Fitting a minibinder to a greasy patch on a Bacillales acetyltransferase

This site on a Bacillales acetyltransferase is mostly helical and rich in leucine and phenylalanine, with histidine, serine, lysine and arginine mixed in. A binder has to cover the greasy side chains while accommodating their polar neighbours. Ours is a 69-residue minibinder with four helices. All structures and binding outcomes here come from prediction, and none has been measured.

The target sequence is: MMKKKFLYELYLSIFNHLFNHLPSYTFRHFLYKRVGKMKIGNKTNIQMGMKIYKPWGIEVGRNTVINNNVVLDGRGKLLIGDNVNISPYVKIYTAEHDVNGSLFDYVEAMVRIEDYAWVSTGSIVLPGVTIGKGAVVASGAVVSKDVDPFTIVGGVPAKKIGTRSTNLNYSLNYRKYFH

The starting binder, our first lead, is: DDIAEALASMNDEELKQVVKDLEATGEAILDGDLDEVEKALEEFLKNQSDEKIRKYVAKLLEEVREFMQ

Modelled complex:
Amino acid sequence: MMKKKFLYELYLSIFNHLFNHLPSYTFRHFLYKRVGKMKIGNKTNIQMGMKIYKPWGIEVGRNTVINNNVVLDGRGKLLIGDNVNISPYVKIYTAEHDVNGSLFDYVEAMVRIEDYAWVSTGSIVLPGVTIGKGAVVASGAVVSKDVDPFTIVGGVPAKKIGTRSTNLNYSLNYRKYFH
Amino acid sequence: DDIAEALASMNDEELKQVVKDLEATGEAILDGDLDEVEKALEEFLKNQSDEKIRKYVAKLLEEVREFMQ
């Protein structure tokens, strides 16, 4: 229906041009939950400049930090756990077109980012990937395959480059540092 | 870009009004009620004095009205 497409595009325009640029975490989170229908856990901090697709397909746990200028894509469903850090300019996609499809087919695949994962600056997470508990994605990496728990990956395409301590007991509840 | 600067220059009361207008507009869109979307955008435009925000909202209102024809 043309009406539904029009309303969705209007919604995205307002969300991405106005909501995401409000300088108050309190106001942004209020609108994300109430209008965006996002599930956002306590003490989670979503910073300015985010670009979002289908916010009602996104769930974010507690004590998670989502830094400035990230892309969050709920079209294929995006589940982000507790105590996760998403660094600036990270892009997480859950939908893509199949370049080998004769019809340029649209595909959706869930992304899951487990507790204590650390996704570093400028990296890209592709549809269908699970980033395991405590895993680290190094800056600038392109992640096209699952990352095992407590594993450090880097590069394009991302490959294992190390491991992380399993003793992760911290809480990432940084709030009100930048309005 | 220009909208982000306009929002950053607002005081708390101006920001609260923008949030109220965005909430009303967003809820109308989610309900699928084009008449209420038009009404919410008209009220949003009426409540704003910043020229950049007014221009953006006026363009959205024009697009909604054209779609409704």
């Amino acid at each position: 229906m043309m009406k539904k497409k029009f309303l969705y595009e209007l919604y995205l325009s307002i969300f991405n041009h106005l909501f995401n640029h409000l300088p108050s975490y309190t106001f942004r989170h209020f609108l994300y939950k109430r209008v965006g229908k996002m599930k956002i856990g306590n003490k989670t901090n979503i910073q300015m400049g985010m670009k979002i697709y289908k916010p009602w397909g996104i769930e974010v746990g507690r004590n998670t930090v989502i830094n400035n200028n990230v892309v969050l894509d709920g079209r294929g469903k995006l589940l982000i756990g507790d105590n996760v850090n998403i660094s600036p300019y990270v892009k997480i996609y859950t939908a893509e077109h199949d370049v080998n499809g004769s019809l340029f087919d649209y595909v959706e695949a869930m992304v899951r980012i487990e507790d204590y994962a650390w996704v570093s600056t400028g990296s890209i997470v592709l549809p269908g990937v699970t980033i395991g508990k405590g895993a680290v994605v190094a800056s600038g990496a392109v992640v096209s395959k699952d990352v095992d728990p407590f594993t450090i990956v880097g590069g394009v395409p991302a490959k294992k480059i190390g491991t992380r301590s399993t003793n992760l007991n911290y809480s990432l509840n940084y709030r009100k540092y930048f309005h | 870009d220009d909208i982000a600067e306009a929002l950053a220059s607002m005081n708390d009361e101006e920001l609260k009004q923008v949030v109220k207008d965005l909430e009303a507009t967003g809820e109308a869109i989610l309900d699928g009620d084009l008449d209420e979307v038009e009404k919410a955008l008209e009220e949003f435009l009426k409540n704003q004095s910043d020229e950049k925000i007014r221009k953006y909202v006026a363009k959205l209102l024009e697009e909604v009205r054209e779609f409704m024809q």

Mutations are always in the binder, and each design is built on the current lead and compared with it.

Do Gly26 to Ala and Glu27 to Asp tend to improve predicted binding or spoil it? In helix 2, Gly26 grazes the target's Val35 and Glu27 forms a salt bridge with its Arg34. The pair is predicted to spoil it. Ala26 packs against Val35 and Asp27 keeps the bridge, but the binder's Leu30 loses Val35. The new methyl may displace a better contact, though neither mutation is tested alone.

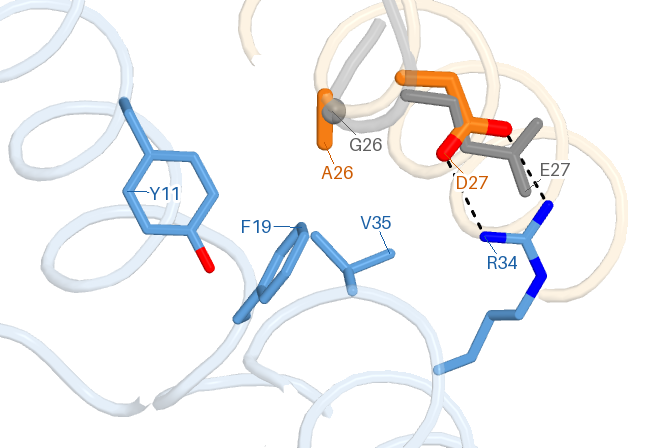
Gly26 to Ala and Glu27 to Asp near the target's Arg34 and Val35, with old side chains gray, new ones orange and target residues blue. These views use one predicted model apiece and draw its polar contacts as dashes; the text follows the consensus of the predictions, so the two can differ.

Is the Tyr56 to Glu design predicted to bind more weakly or more strongly? This helix 4 tyrosine hydrogen-bonds to the target's Ser13, including its backbone, and packs against its His17 and Leu18. Far more weakly, the prediction says, and no reliable binding arrangement emerges. Glutamate probably cannot replace a ring that covers nonpolar surface while positioning a hydroxyl.

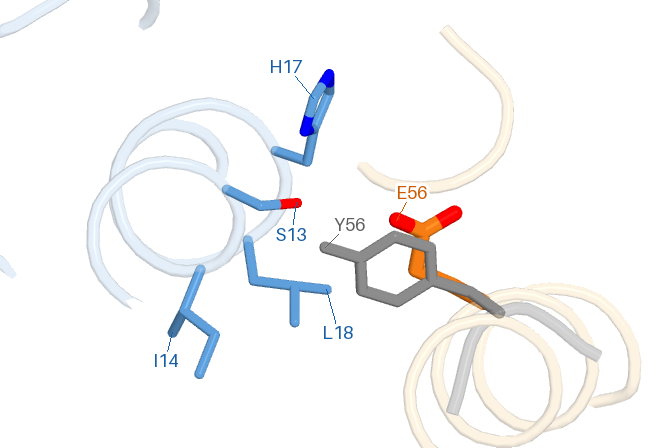
Tyr56 to Glu beside the target's Ser13, His17 and Leu18.

How does a design with Ile3 to Asn and Val19 to Thr compare? Ile3, in helix 1, rests on the target's Leu18, and Val19, in helix 2, on its Leu22, Phe27, Phe30 and Leu31. In predicted affinity it outperforms the current lead, and replaces it. Asn3 keeps Leu18 and hydrogen-bonds to the backbone of the target's His17, while the binder's Leu7 also reaches Leu18. Thr19 retains Phe27 and Leu31. The added contacts may explain the gain, but the credit belongs to the pair.

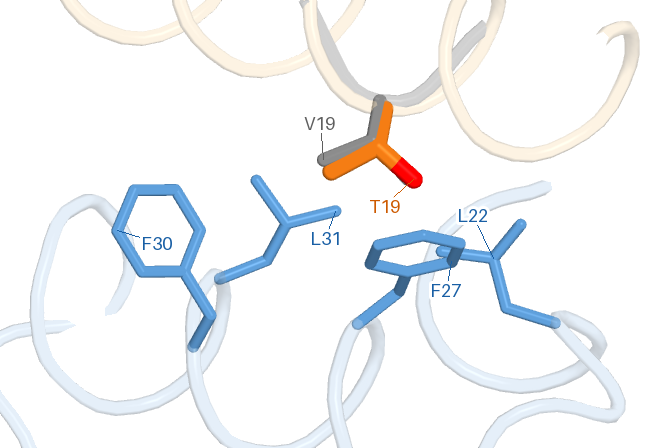
Val19 to Thr among the target's Leu22, Phe27, Phe30 and Leu31.

Suppose Leu34 to Phe is introduced in helix 3, where the leucine meets the target's Lys3, Phe6 and Leu7. What happens? Binding is expected to weaken. The ring touches the same residues, but the backbone hydrogen bond from the binder's Gly32 to Lys3 disappears. Extra bulk may nudge that loop away.

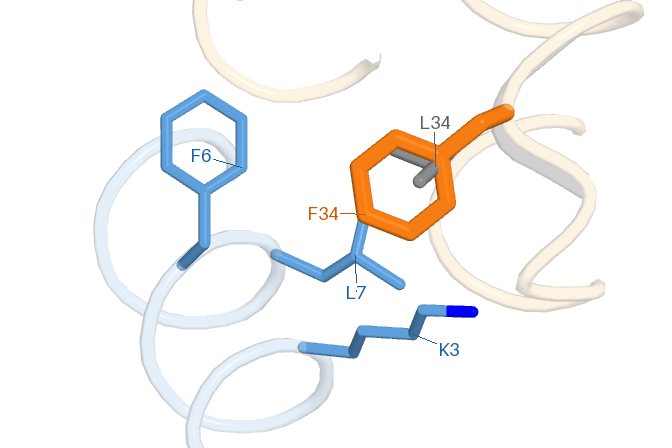
Leu34 to Phe against the target's Lys3, Phe6 and Leu7.

Is Glu27 to Val with Ile53 to Arg an upgrade or a downgrade? Glu27 pairs with the target's Arg34, and Ile53, in helix 4, brushes its Leu18. The model makes it a large downgrade. Val27 hardly reaches Arg34 and Arg53 finds no stable partner, although the binder's Leu15 gains the target's Leu22. Valine is short and suits helices poorly, and arginine may disturb the binder's own packing, so either could be responsible.

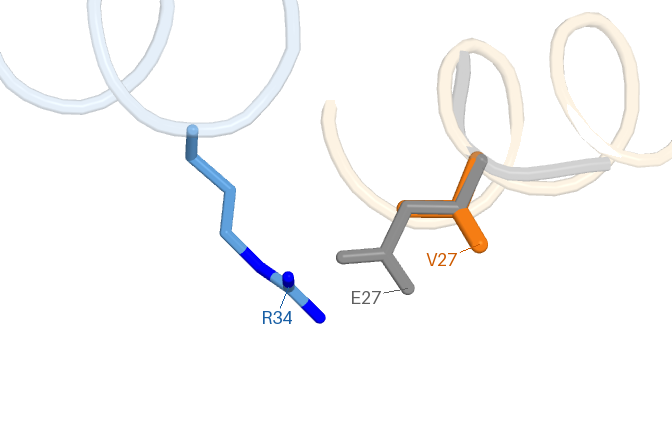
Glu27 to Val near the target's Arg34.

How does Leu15 to Tyr alter recognition? This helix 2 leucine lies against the target's Pro23 and Phe27. Predicted recognition worsens sharply, leaving no dependable model of the complex. The space probably suits a compact aliphatic side chain better than a rigid ring.

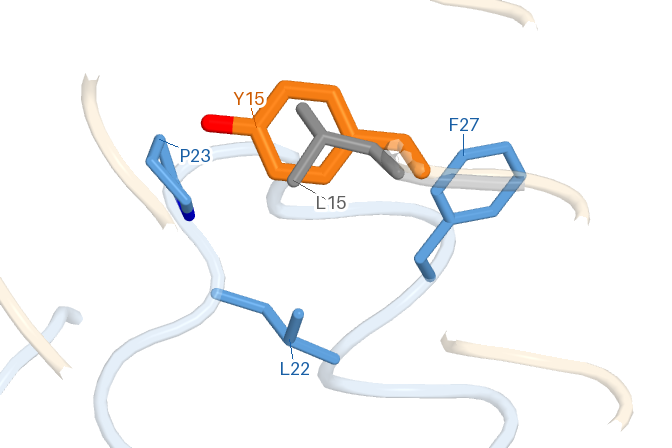
Leu15 to Tyr beside the target's Leu22, Pro23 and Phe27.

Does Glu23 to Asp help or harm predicted binding? Glu23, in helix 2, packs against the target's Phe30 and Arg34 and forms a salt bridge with the arginine. It seems to do neither in the prediction, so the current lead stays. Asp23 keeps these interactions, suggesting some latitude in length.

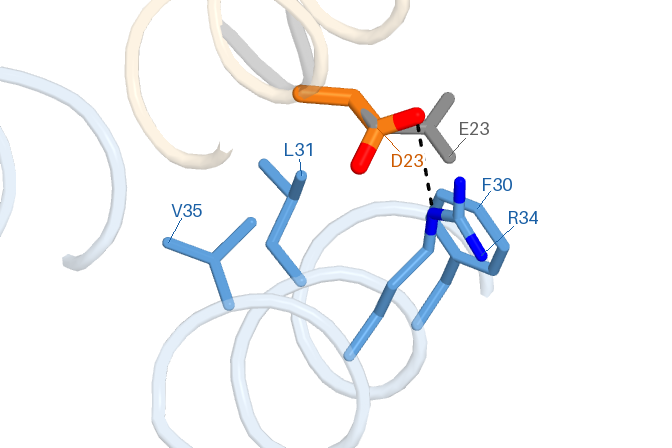
Glu23 to Asp beside the target's Phe30 and Arg34.

Is a design with Glu27 to Met, at the salt bridge to the target's Arg34, expected to bind more weakly or more strongly? More strongly, by prediction, and this design becomes the current lead. Met27 packs against Arg34, while the binder's Leu60 loses the target's Ile14. Arginine has a hydrocarbon stem, which a long, flexible side chain can plausibly cover better than aspartate or valine can. The binder's Glu23 still supplies a countercharge.

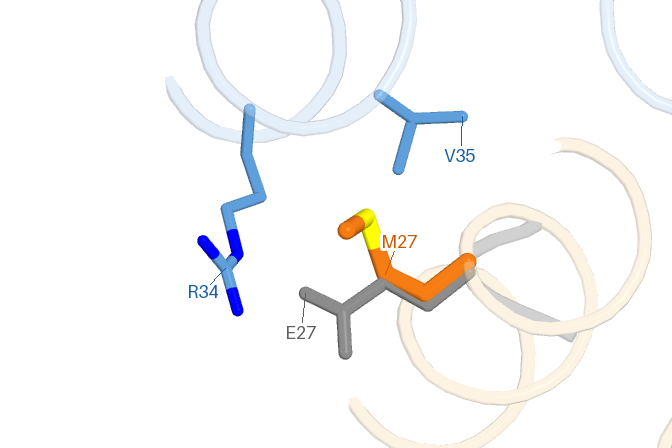
Glu27 to Met beside the target's Arg34 and Val35.

How does Thr25 to Ala with Phe44 to Met compare? Thr25, in helix 2, touches the target's Ile14, and Phe44, in helix 3, its Leu18. Computed affinity closely matches the current lead, which is kept. Ala25 loses its contact and Met44 only skims Leu18, while the binder's Asp1 gains the target's His21. Either the lost packing matters little or the gain offsets it.

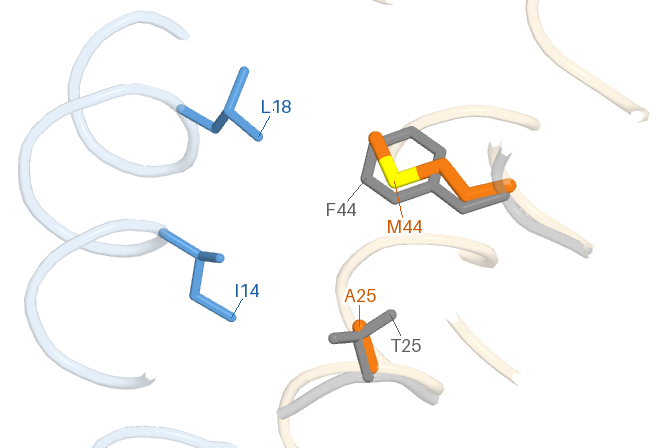
Phe44 to Met and Thr25 to Ala near the target's Ile14 and Leu18.

Suppose Leu15 to Phe and Phe44 to Leu are made together. Leu15 sits on the target's Pro23 and Phe27, and Phe44 on its Leu18. What follows? Binding is predicted to weaken greatly. Phe15 keeps both partners and adds the target's Leu22, and the binder's Asp1 gains His21. However, Leu44 scarcely meets Leu18, and the binder's Leu34 loses the target's Phe6. As with tyrosine, a ring at position 15 may shift the binder, though Leu44 could contribute.

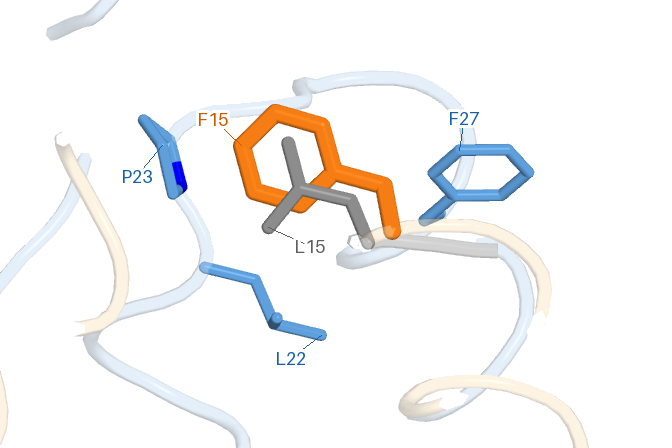
Leu15 to Phe against the target's Leu22, Pro23 and Phe27.

Is Leu41 to Phe, at a helix 3 position with no lasting target contact, an upgrade or a downgrade? It is a severe predicted downgrade, with no convincing docked structure. Interface contacts do not explain this; perhaps the ring crowds the binder's own core.

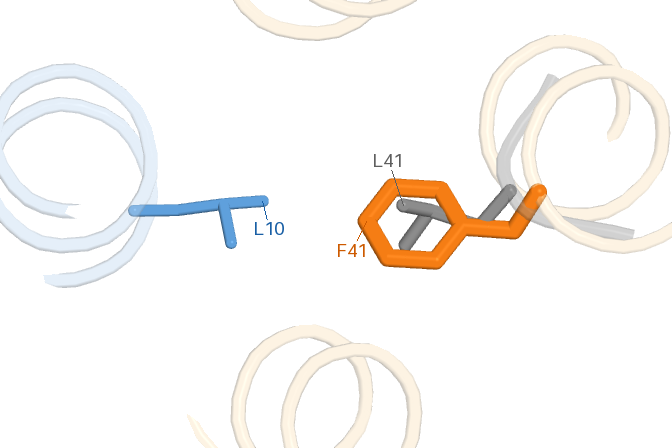
Leu41 to Phe, laid onto the earlier design's pose, near the target's Leu10.

How do Leu30 to Phe and Tyr56 to Gln change recognition? Leu30, in helix 2, contacts the target's Tyr11 and Val35, while Tyr56 engages its Ser13, His17 and Leu18. Modelled recognition becomes much worse. Phe30 of the binder moves to the target's Lys37, and Gln56 only brushes Ser13 and Leu18. The binder's Leu7 and Phe44 lose Leu18, and Thr19 loses the target's Phe30, which it touches in the current lead. Losing the tyrosine ring is a plausible cause, as with glutamate, but both mutations give up contacts.

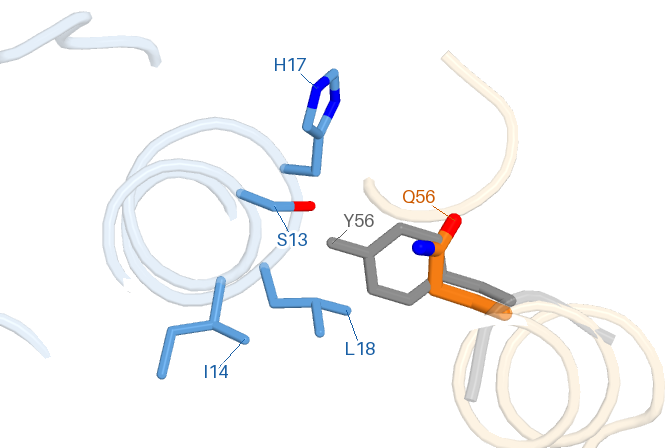
Tyr56 to Gln beside the target's Ser13, His17 and Leu18.

Do Asp1 to Thr and Thr19 to Leu improve computed binding or spoil it? Asp1, at the chain's tip, grazes the target's His17 and His21, and Thr19 meets its Phe27, Phe30 and Leu31. Neither effect is predicted, and the current lead stands. Thr1 has no steady partner, and Leu19 covers the same residues as threonine. Position 19 appears to accept several modest side chains.

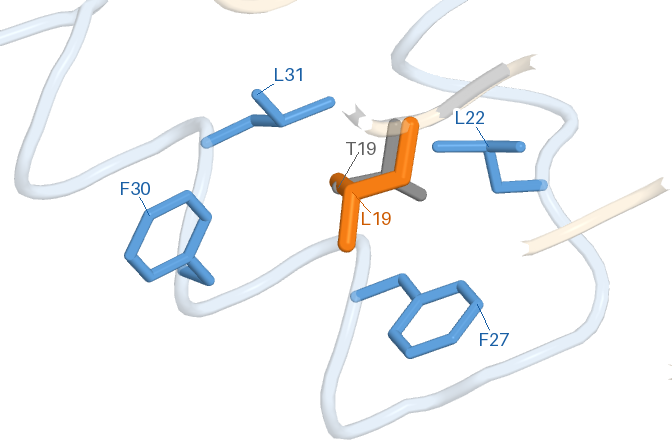
Thr19 to Leu among the target's Phe27, Phe30 and Leu31.

Is the Glu23 to Tyr design predicted to bind more weakly or more strongly, given that the glutamate packs against the target's Phe30 and bridges to its Arg34? The prediction is roughly equal, so it is not adopted. Tyr23 covers both and the target's Val35, and the binder's Tyr56 gains a hydrogen bond to the backbone of the target's Ile14. The salt bridge goes, as do the contacts of Thr19 with Phe30 and Met27 with Arg34. Gains and losses probably cancel.

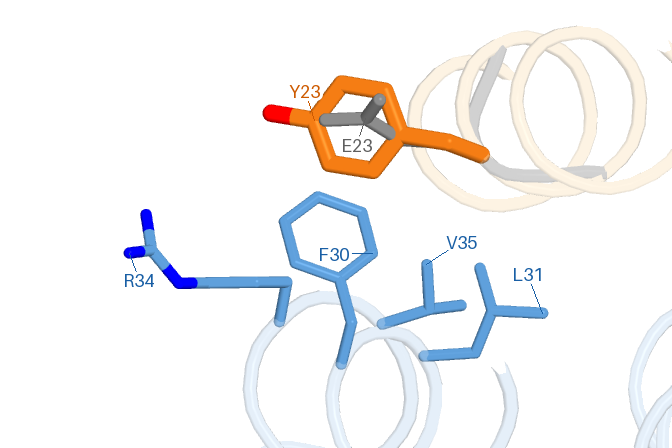
Glu23 to Tyr against the target's Phe30, Arg34 and Val35.

How does Asp1 to Ser with Gln48 to Glu compare? Both lie in loops, Asp1 skimming the target's His17 and His21 and Gln48 making no regular contact. Expected affinity is about level with the current lead, which remains. Neither new residue holds on to the target, so these positions probably matter little.

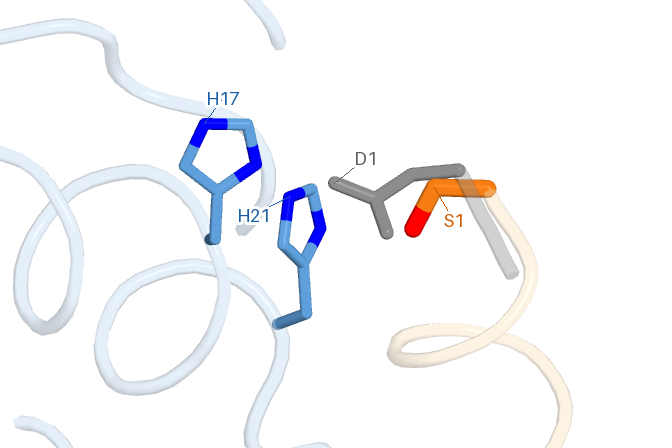
Asp1 to Ser near the target's His17 and His21.

Suppose Leu60 to Lys is introduced in helix 4, where the leucine touches the target's Leu10. What happens? Little change is predicted, and the mutation is not kept. Lys60 still packs against Leu10, presumably through its hydrocarbon stem, and the binder's Tyr56 gains a hydrogen bond to the backbone of the target's Ile14.

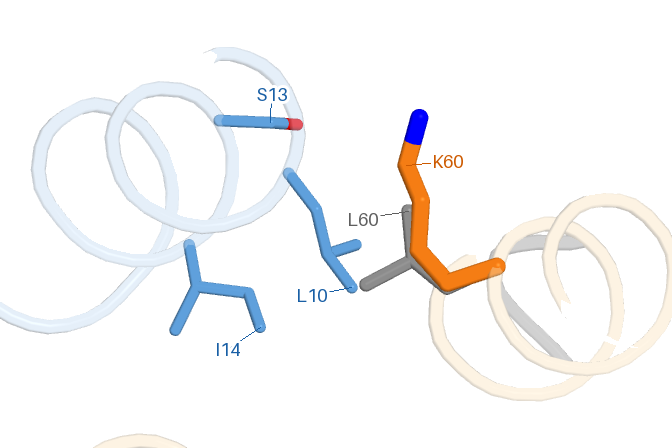
Leu60 to Lys near the target's Leu10, Ser13 and Ile14.

The best design overall carries Ile3 to Asn, Val19 to Thr and Glu27 to Met. It is predicted to bind far better than the starting binder, with a confidently modelled interface. Asn3 still packs against the target's Leu18, though its hydrogen bond to His17 is no longer evident.

Its sequence is: DDNAEALASMNDEELKQVTKDLEATGMAILDGDLDEVEKALEEFLKNQSDEKIRKYVAKLLEEVREFMQ

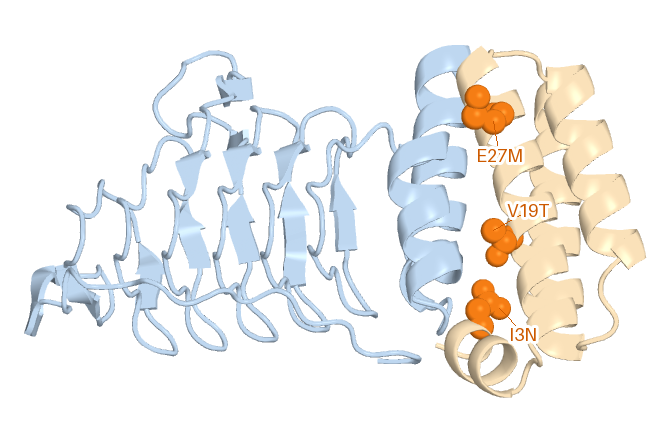
The final complex, with the target pale blue, the binder pale orange and the side chains that differ from the start as orange spheres.

The predictions favor broad, closely fitted nonpolar coverage of this target. They favor Tyr56 against the target's Ser13, His17 and Leu18, Leu15 against its Pro23 and Phe27, and Leu34 against its Lys3, Phe6 and Leu7. At position 27 they prefer methionine, lying along the target's Arg34, to glutamate. Asn3 and Thr19 are favored as a pair, and Leu30 is best left in place. The binder's Leu7, Leu22, Ile29, Val64 and Phe67 supply further packing, but are untested.

Positions 1, 19, 23, 48 and 60 tolerate the alternatives tried. The models argue against aromatic rings in place of Leu15, Leu34 or Leu41, and against replacing Tyr56 with a flexible polar side chain. Short side chains at position 27 also fare poorly, though they appear only alongside other mutations.